# Sequence swaps in a minibinder against a mycobacterial haloacid dehalogenase

The target is a type II haloacid dehalogenase from Mycobacterium.

Target sequence: MFDRRAVDAAAEDVFPGTGTTLIDTWRTRQFEYTWLRTLTGTYTNFWTITQDALEFAVQQSGLQLSPAGREQLMNSWLQLTPWPEAPAALHALKESGLHLAFLSDATTTMLDSWVTNAELEGVFDPHLSTDRVQAFKPDPAHTRWELMHSGFRAHKSPSAHTAAGTQPAPAHSATAHSG

Starting binder: DNNLFEVEVFVNDDGEIAVIIYMEDDDGDYLAILIISDNVKKLLSALKDVAETFFGDAGADILKDFLDLFSDLMNVEATVEDGKLTVYFYDADQ

Here is the predicted structure of the unmutated complex.
Amino acid sequence: MFDRRAVDAAAEDVFPGTGTTLIDTWRTRQFEYTWLRTLTGTYTNFWTITQDALEFAVQQSGLQLSPAGREQLMNSWLQLTPWPEAPAALHALKESGLHLAFLSDATTTMLDSWVTNAELEGVFDPHLSTDRVQAFKPDPAHTRWELMHSGFRAHKSPSAHTAAGTQPAPAHSATAHSG
Amino acid sequence: DNNLFEVEVFVNDDGEIAVIIYMEDDDGDYLAILIISDNVKKLLSALKDVAETFFGDAGADILKDFLDLFSDLMNVEATVEDGKLTVYFYDADQ
């Protein structure tokens, strides 16, 4: 939903001509760190993961990163915007009477910034960071934990549904900029 | 792969149904949508809106798959023909 173009633009501004290479390494390492630190029980939040992944990517690429460049690259993660049609669609879903919640591995500070910048305040009730349970996966356990403390019980196992959704046709709105 | 999603269904003693939809893109980002309703028709309308918003032309097939997960909680059957979803509701006794 939230587009990474702000990060891509910052990377090209700080490192003209090599921004794409840096981004590829940075995002790959970011993913690897979320996986490794979840599996090893050495959790750190997504902001810290992003910082560590940046330092790795800069060093591996043989680049020199100034303190101002580092701040610009890190701050670009606070400036993510949704794809153009998403705010109107989400407002329409909320006005139809849906209860919407947003769950992300991003920190609460990052989520608050994204929601405010997108004018989506009040659309999600709530927007939640997985940092509350100190795990990164978009794992049903995070939301399941909240529901179980609200008196909800699982009706079917999580895997019962994925057989039906394992091969959807290319999604339009949800994956328009990523797929 | 890069447009996978997962759905989970929960119920409580008050008759509310909670649905969590997880959608992951190629960038490792994900969107989780939580839908809670005590009304089957509102829940189905919400699922339809989510499917159309996020899956477009594939939305009818995806919604049918969602409805199959709920069939024992709701008196519904669904068919998809030519990309159009038809939902049949049966009376519930309570």

All structures here are computed, and each swap's effect is inferred from a predicted interface rather than measured.

## Trial 1: p.Glu6Ser, p.Ile20Leu, p.Tyr30His

With a swap in each of the binder's first three strands, the predicted effect is negative. Neither version docks reliably, so contacts cannot explain the decline. The starting design remains the reference.

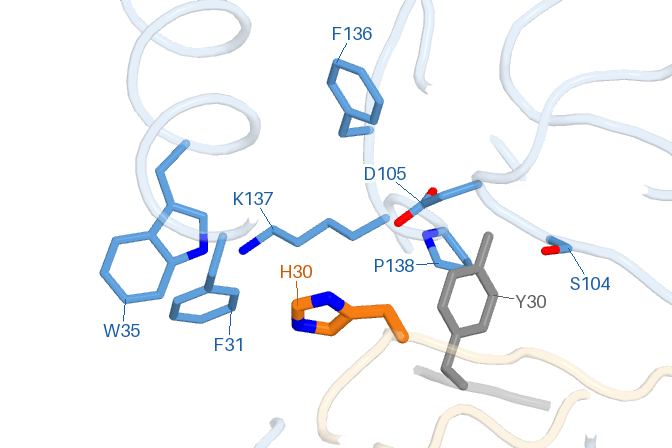
Binder p.Tyr30His with target Asp105, Lys137 and Pro138, showing the old side chain in gray, the new in orange and target residues in blue. These views use one predicted model apiece and draw its polar contacts as dashes; a bond that most other predictions lack is treated as absent in the text.

## Trial 2: p.Glu16Tyr, p.Asp27Gln

Replacing acidic residues in strand 2 and a loop has a negative predicted effect. The binder's placement stays uncertain, and both swaps are dropped.

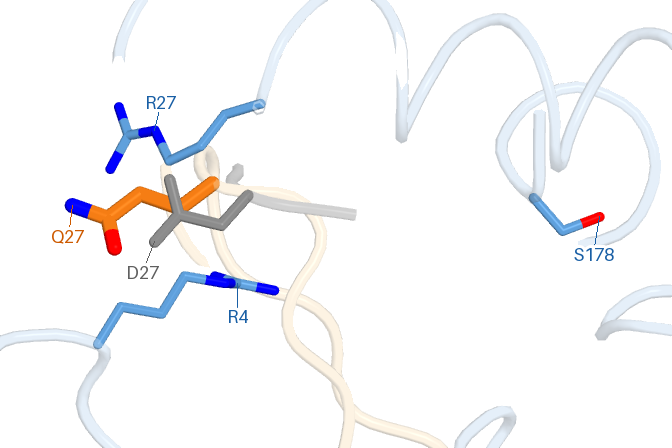
Binder p.Asp27Gln with target Arg4 and Arg27.

## Trial 3: p.Leu69Gln

This helix 2 swap is predicted to be neutral. Where Leu69 had no dependable placement, Gln69 hydrogen-bonds to target Ser159 and, through its backbone, to Lys156. These polar contacts bring no clear benefit, and Leu69 stays.

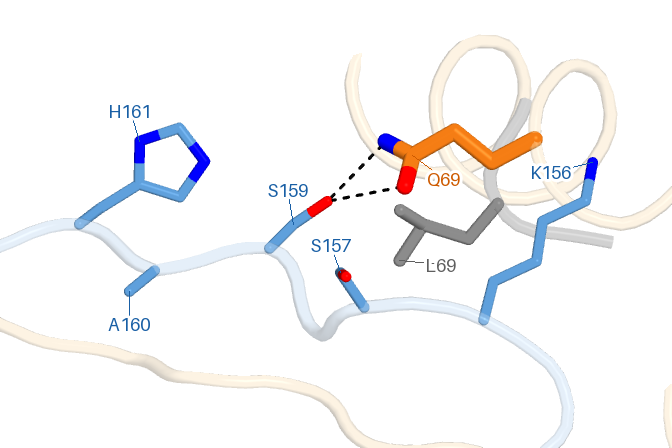
Binder p.Leu69Gln with target Lys156 and Ser159.

## Trial 4: p.Asp57Leu

Trading a loop's charge for a hydrophobic side chain makes essentially no predicted difference. Docking is unresolved with either residue, and the reference is unchanged.

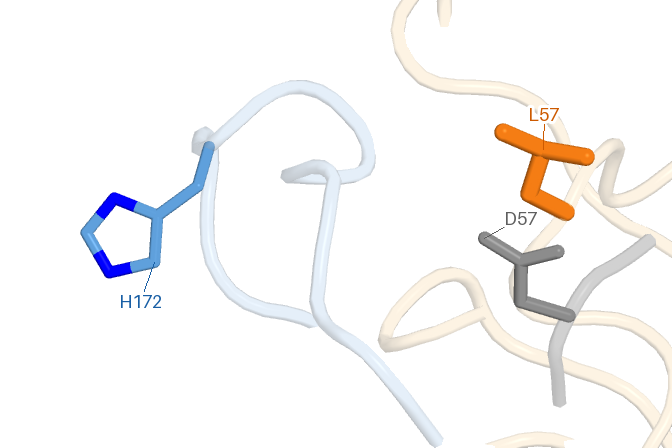
Binder p.Asp57Leu with target His172.

## Trial 5: p.Phe10Tyr, p.Tyr22Arg, p.Phe54Leu

Aromatic residues change in strand 1, strand 2 and helix 1, and the predicted effect is negative. No trustworthy interface emerges to show why. None is kept.

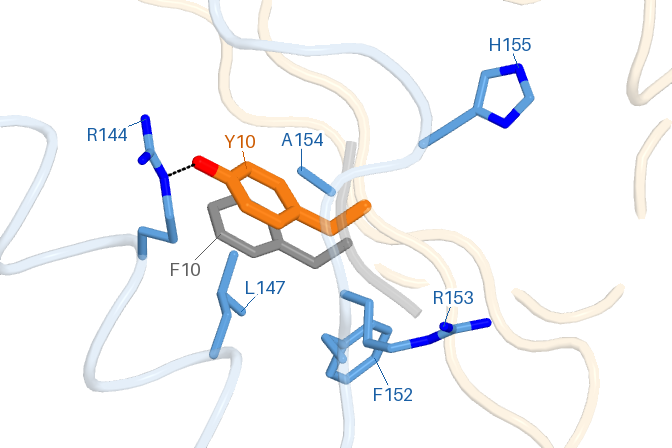
Binder p.Phe10Tyr with target Arg144, Leu147 and Phe152.

## Trial 6: p.Asn3Phe, p.Ile20Leu

For this pair, in strands 1 and 2, the prediction is negative, again without a settled arrangement. Both are dropped. Leu20 also appeared in trial 1, but never alone, so its own effect is unknown.

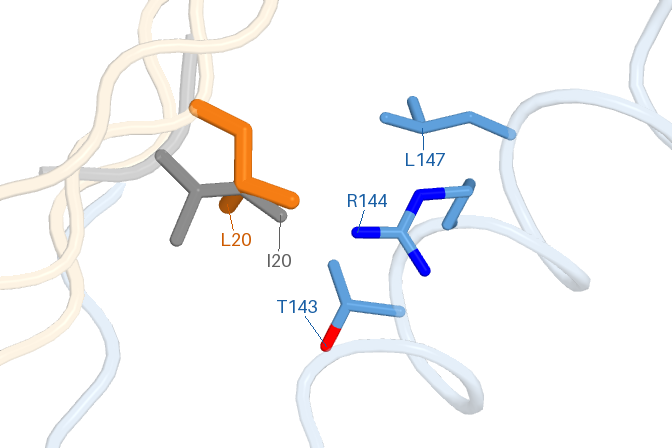
Binder p.Ile20Leu with target Thr143, Arg144 and Leu147.

## Trial 7: p.Leu4Tyr, p.Ile36Trp, p.Ala46Ile

Larger side chains in strand 1, strand 3 and helix 1 give a negative predicted effect. There are no reliable contacts to interpret, and the reference stands.

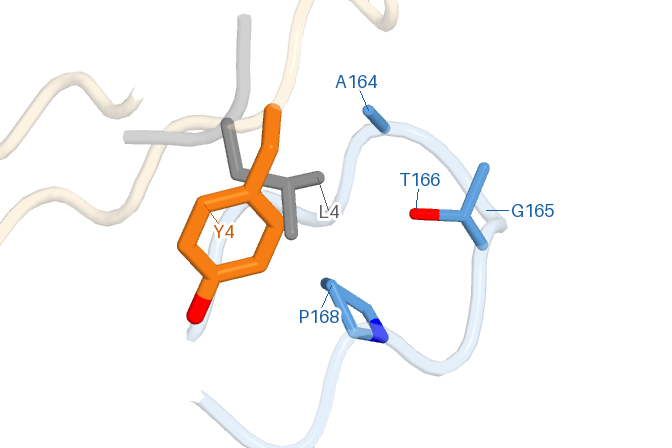
Binder p.Leu4Tyr with target Ala164, Thr166 and Pro168.

## Trial 8: p.Asp27Tyr

The predicted effect of this loop swap is positive. The previously unplaced binder now docks, with Tyr27 resting against target Asp3 and Arg4. The ring plausibly offers a broad packing surface that aspartate and glutamine lack, though Gln27 was only tried alongside another swap. This design becomes the reference.

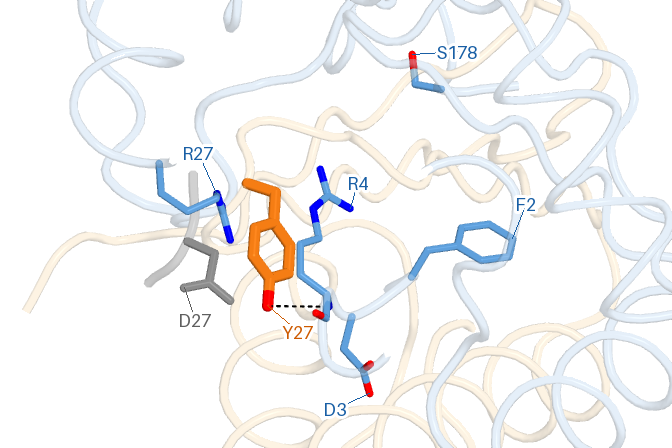
Binder p.Asp27Tyr with target Asp3, Arg4 and Arg27.

## Trial 9: p.Val9Leu

Lengthening this strand 1 side chain is neutral in the prediction. Like valine, leucine touches target His155 and pairs with its backbone. As the binder shifts, its Glu6 gains a salt bridge to target Arg144 while its Asp13 loses one to Arg153, perhaps an even trade. The reference keeps Val9.

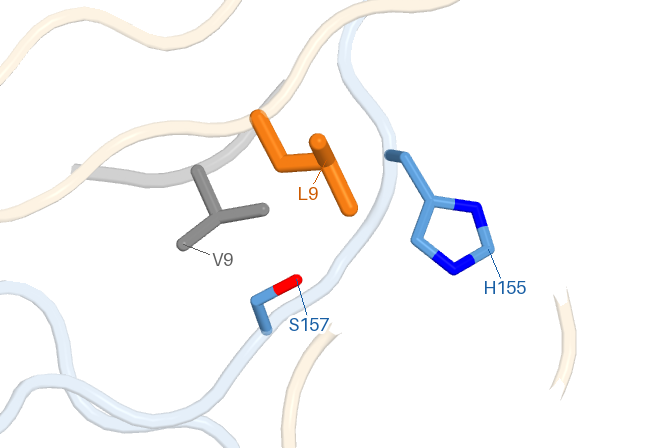
Binder p.Val9Leu with target His155 and Ser157.

## Trial 10: p.Leu31Tyr

An aromatic residue here in strand 3 has a positive predicted effect. Leu31 lay against target Phe124, whereas Tyr31 contacts Met1, Phe102 and Ser104 and hydrogen-bonds to the Met1 backbone.

The binder also shifts. Its Phe5 and Tyr22 reach target Lys137 and Pro138, and the Tyr27 backbone bonds to target Arg27. Contacts from binder Ala18 to Leu147, Asp25 to Met1 and Tyr27 to Asp3 disappear. The gain may reflect both the larger ring and this reseating. Tyr31 joins the reference.

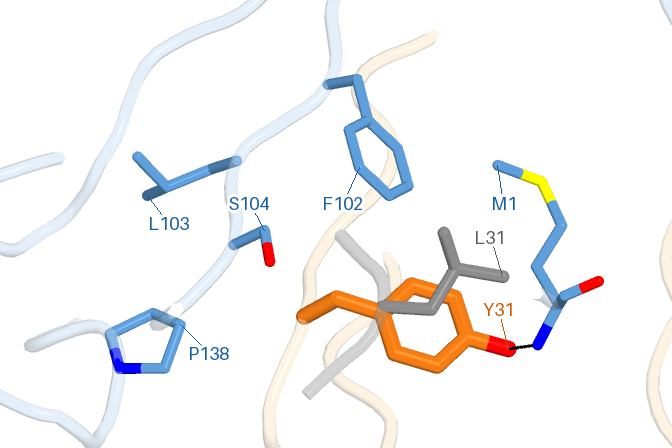
Binder p.Leu31Tyr with target Met1, Phe102 and Ser104, the old binder laid onto the new pose.

## Trial 11: p.Val11Thr, p.Ile33Leu

Together, these swaps in strands 1 and 3 come out positive in the prediction. Thr11 preserves valine's backbone pairing with target Arg153. Ile33 leaned on target Phe102, but Leu33 only grazes Ala101 and Phe124. Binder Tyr31 loses its hydrogen bond to Met1, and Thr53 leaves target Ala86. These losses do not explain the improvement, and neither swap can be credited alone. Both carry forward.

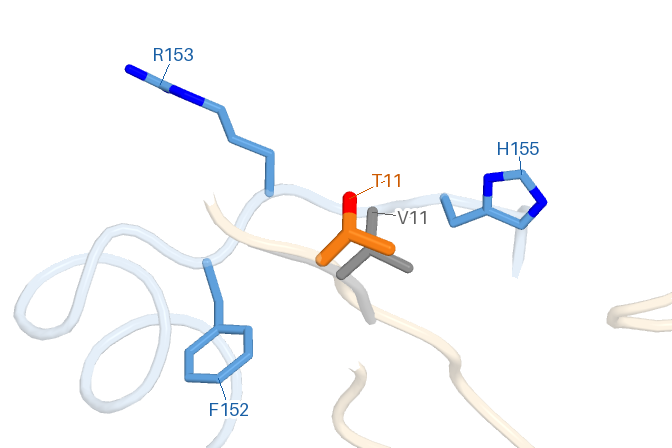
Binder p.Val11Thr with target Phe152, Arg153 and His155.

## Trial 12: p.Gly28Ile, p.Leu34Glu, p.Phe54Tyr

Two swaps in strand 3 and one in helix 1 have a strongly negative predicted effect. Reliable docking is lost. Gly28 had no steady contact and Phe54 only brushed target Met1 and Leu90, but Leu34 sat against target Ala101 and paired with its backbone. A charge in that nonpolar spot is a plausible cause, although losing glycine's flexibility could also matter. All are discarded.

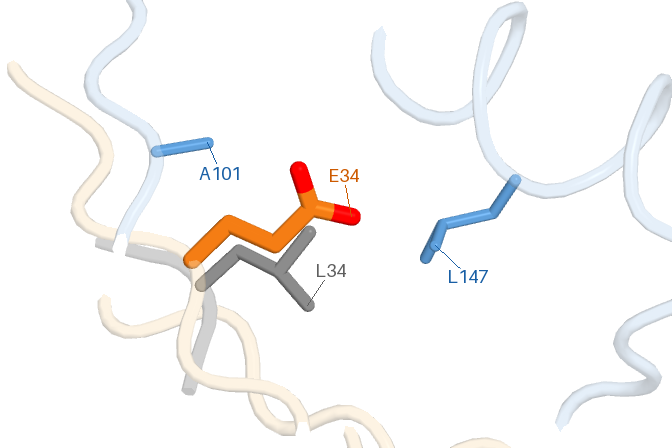
Binder p.Leu34Glu with target Ala101 and Leu147.

## Trial 13: p.Tyr31Phe, p.Ala32Phe, p.Asp68Ser

The prediction is strongly negative for these swaps in strand 3 and helix 2. The binder no longer finds a definite position. Tyr31 had touched target Met1 and Phe102, Ala32 had paired with the Leu103 backbone, and Asp68 had no consistent partner. Phe31 retains a ring, so crowding by Phe32 at the paired strand is a reasonable but untested suspect. The reference holds.

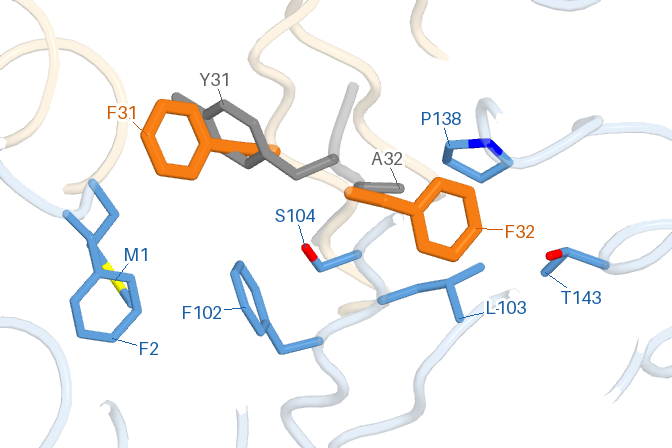
Binder p.Ala32Phe and p.Tyr31Phe with target Met1, Phe102 and Leu103.

## Trial 14: p.Tyr30Pro

Proline in strand 3 yields a negative predicted effect. It keeps tyrosine's contacts with target Lys137 and Pro138 and touches Asp105, but the backbone hydrogen bonds to Asp105 vanish. Proline has no amide hydrogen to donate and fits strands poorly, which probably outweighs a new contact between binder Ala32 and Pro138. Tyr30 stays.

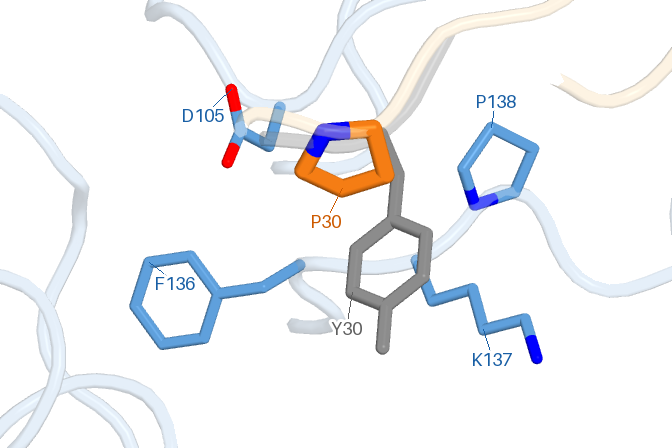
Binder p.Tyr30Pro with target Asp105, Lys137 and Pro138.

## Trial 15: p.Val9Leu, p.Ile36Val, p.Asp49Thr

Across strand 1, strand 3 and helix 1, the combined predicted effect is positive. Leu9 keeps the backbone bond to target His155 but loses valine's packing there. Val36 retains the pairing and packing with target His99 while giving up Phe152. Thr49 settles against target Leu93, which Asp49 scarcely reached, and its uncharged, methyl-bearing side chain plausibly suits leucine better.

The binder shifts, letting Thr11 touch and hydrogen-bond to His155. Binder Phe10 moves from target Leu147 to Met148, and Ile20 leaves Thr143. Leu9 alone was neutral in an earlier background, and no swap is isolated here. All enter the reference.

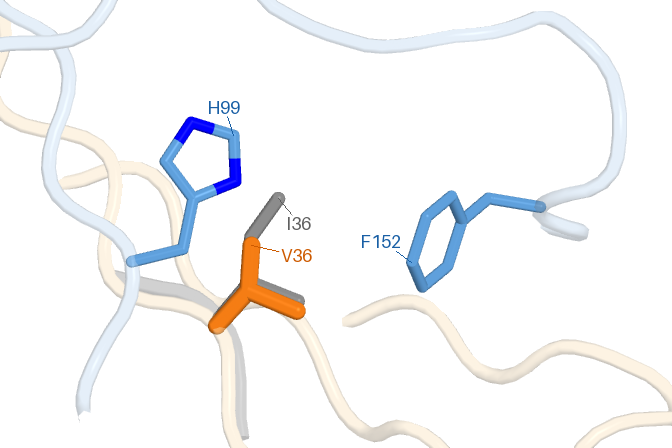
Binder p.Ile36Val with target His99 and Phe152.

## Trial 16: p.Ile35Val, p.Phe70His

This strand 3 and helix 2 pair is predicted to have a negative effect. Val35 meets target Leu98 and Leu100, as isoleucine did. Unlike Phe70, which had no steady partner, His70 touches and hydrogen-bonds to target His155.

Binder Thr11 loses its own hydrogen bond to His155, and Glu6 leaves target Pro140. The Leu9, Phe10 and Ile20 packing changes of trial 15 reverse. Competition for His155 or thinner packing by valine could be responsible. Neither swap is kept.

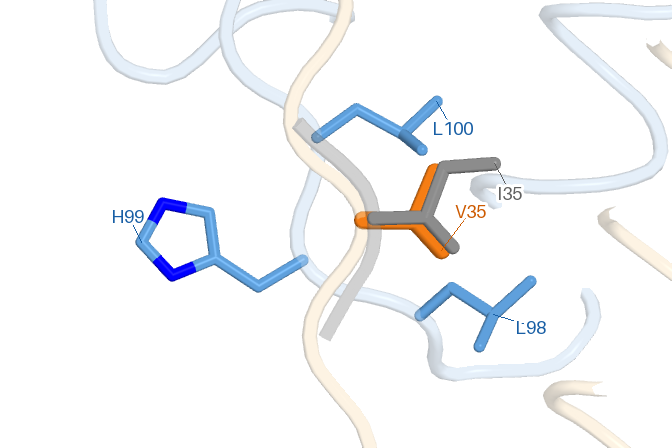
Binder p.Ile35Val with target Leu98, His99 and Leu100.

## The resulting design

The best design comes from trial 15 and carries p.Val9Leu, p.Val11Thr, p.Asp27Tyr, p.Leu31Tyr, p.Ile33Leu, p.Ile36Val and p.Asp49Thr. Its predicted interface is well defined and far better than the start's.

Final binder: DNNLFEVELFTNDDGEIAVIIYMEDDYGDYYALLIVSDNVKKLLSALKTVAETFFGDAGADILKDFLDLFSDLMNVEATVEDGKLTVYFYDADQ

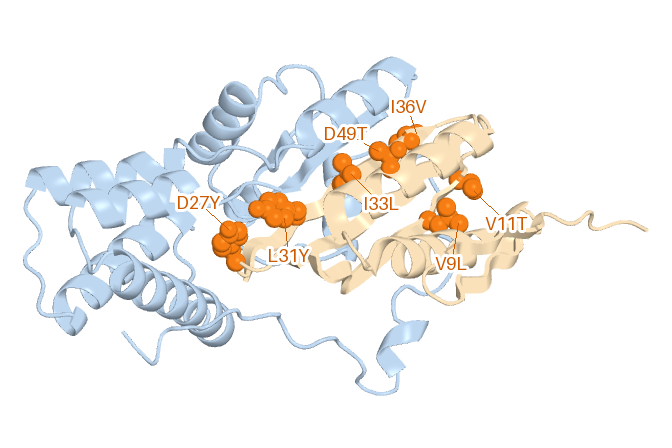
The final complex, with the target pale blue, the binder pale orange and side chains that differ from the start as orange spheres.

## What this target wants

The predictions favor a binder built on backbone pairing. Binder positions 30, 32, 34 and 36 pair with target Asp105, Leu103, Ala101 and His99, while positions 9 and 11 pair with His155 and Arg153.

The clearest side-chain preferences are tyrosine at binder position 27, against target Arg4 and Arg27, and at 31, against Phe102. The modelled interface also uses aromatics at 10, 22 and 30 to cover target Phe152, Pro140 and Pro138, and aliphatic residues at 34 and 35 against Leu147 and Leu100. Threonines at 11 and 49 meet target His155 and Leu93. Acidic residues at 8, 13 and 29 form salt bridges with target arginines, though their value is not tested individually.

The predictions disfavor proline at binder position 30 and, less certainly because those swaps came in groups, bulk at 32 and charge at 34. Added hydrogen bonds from helix 2 bring no predicted gain in the designs tried.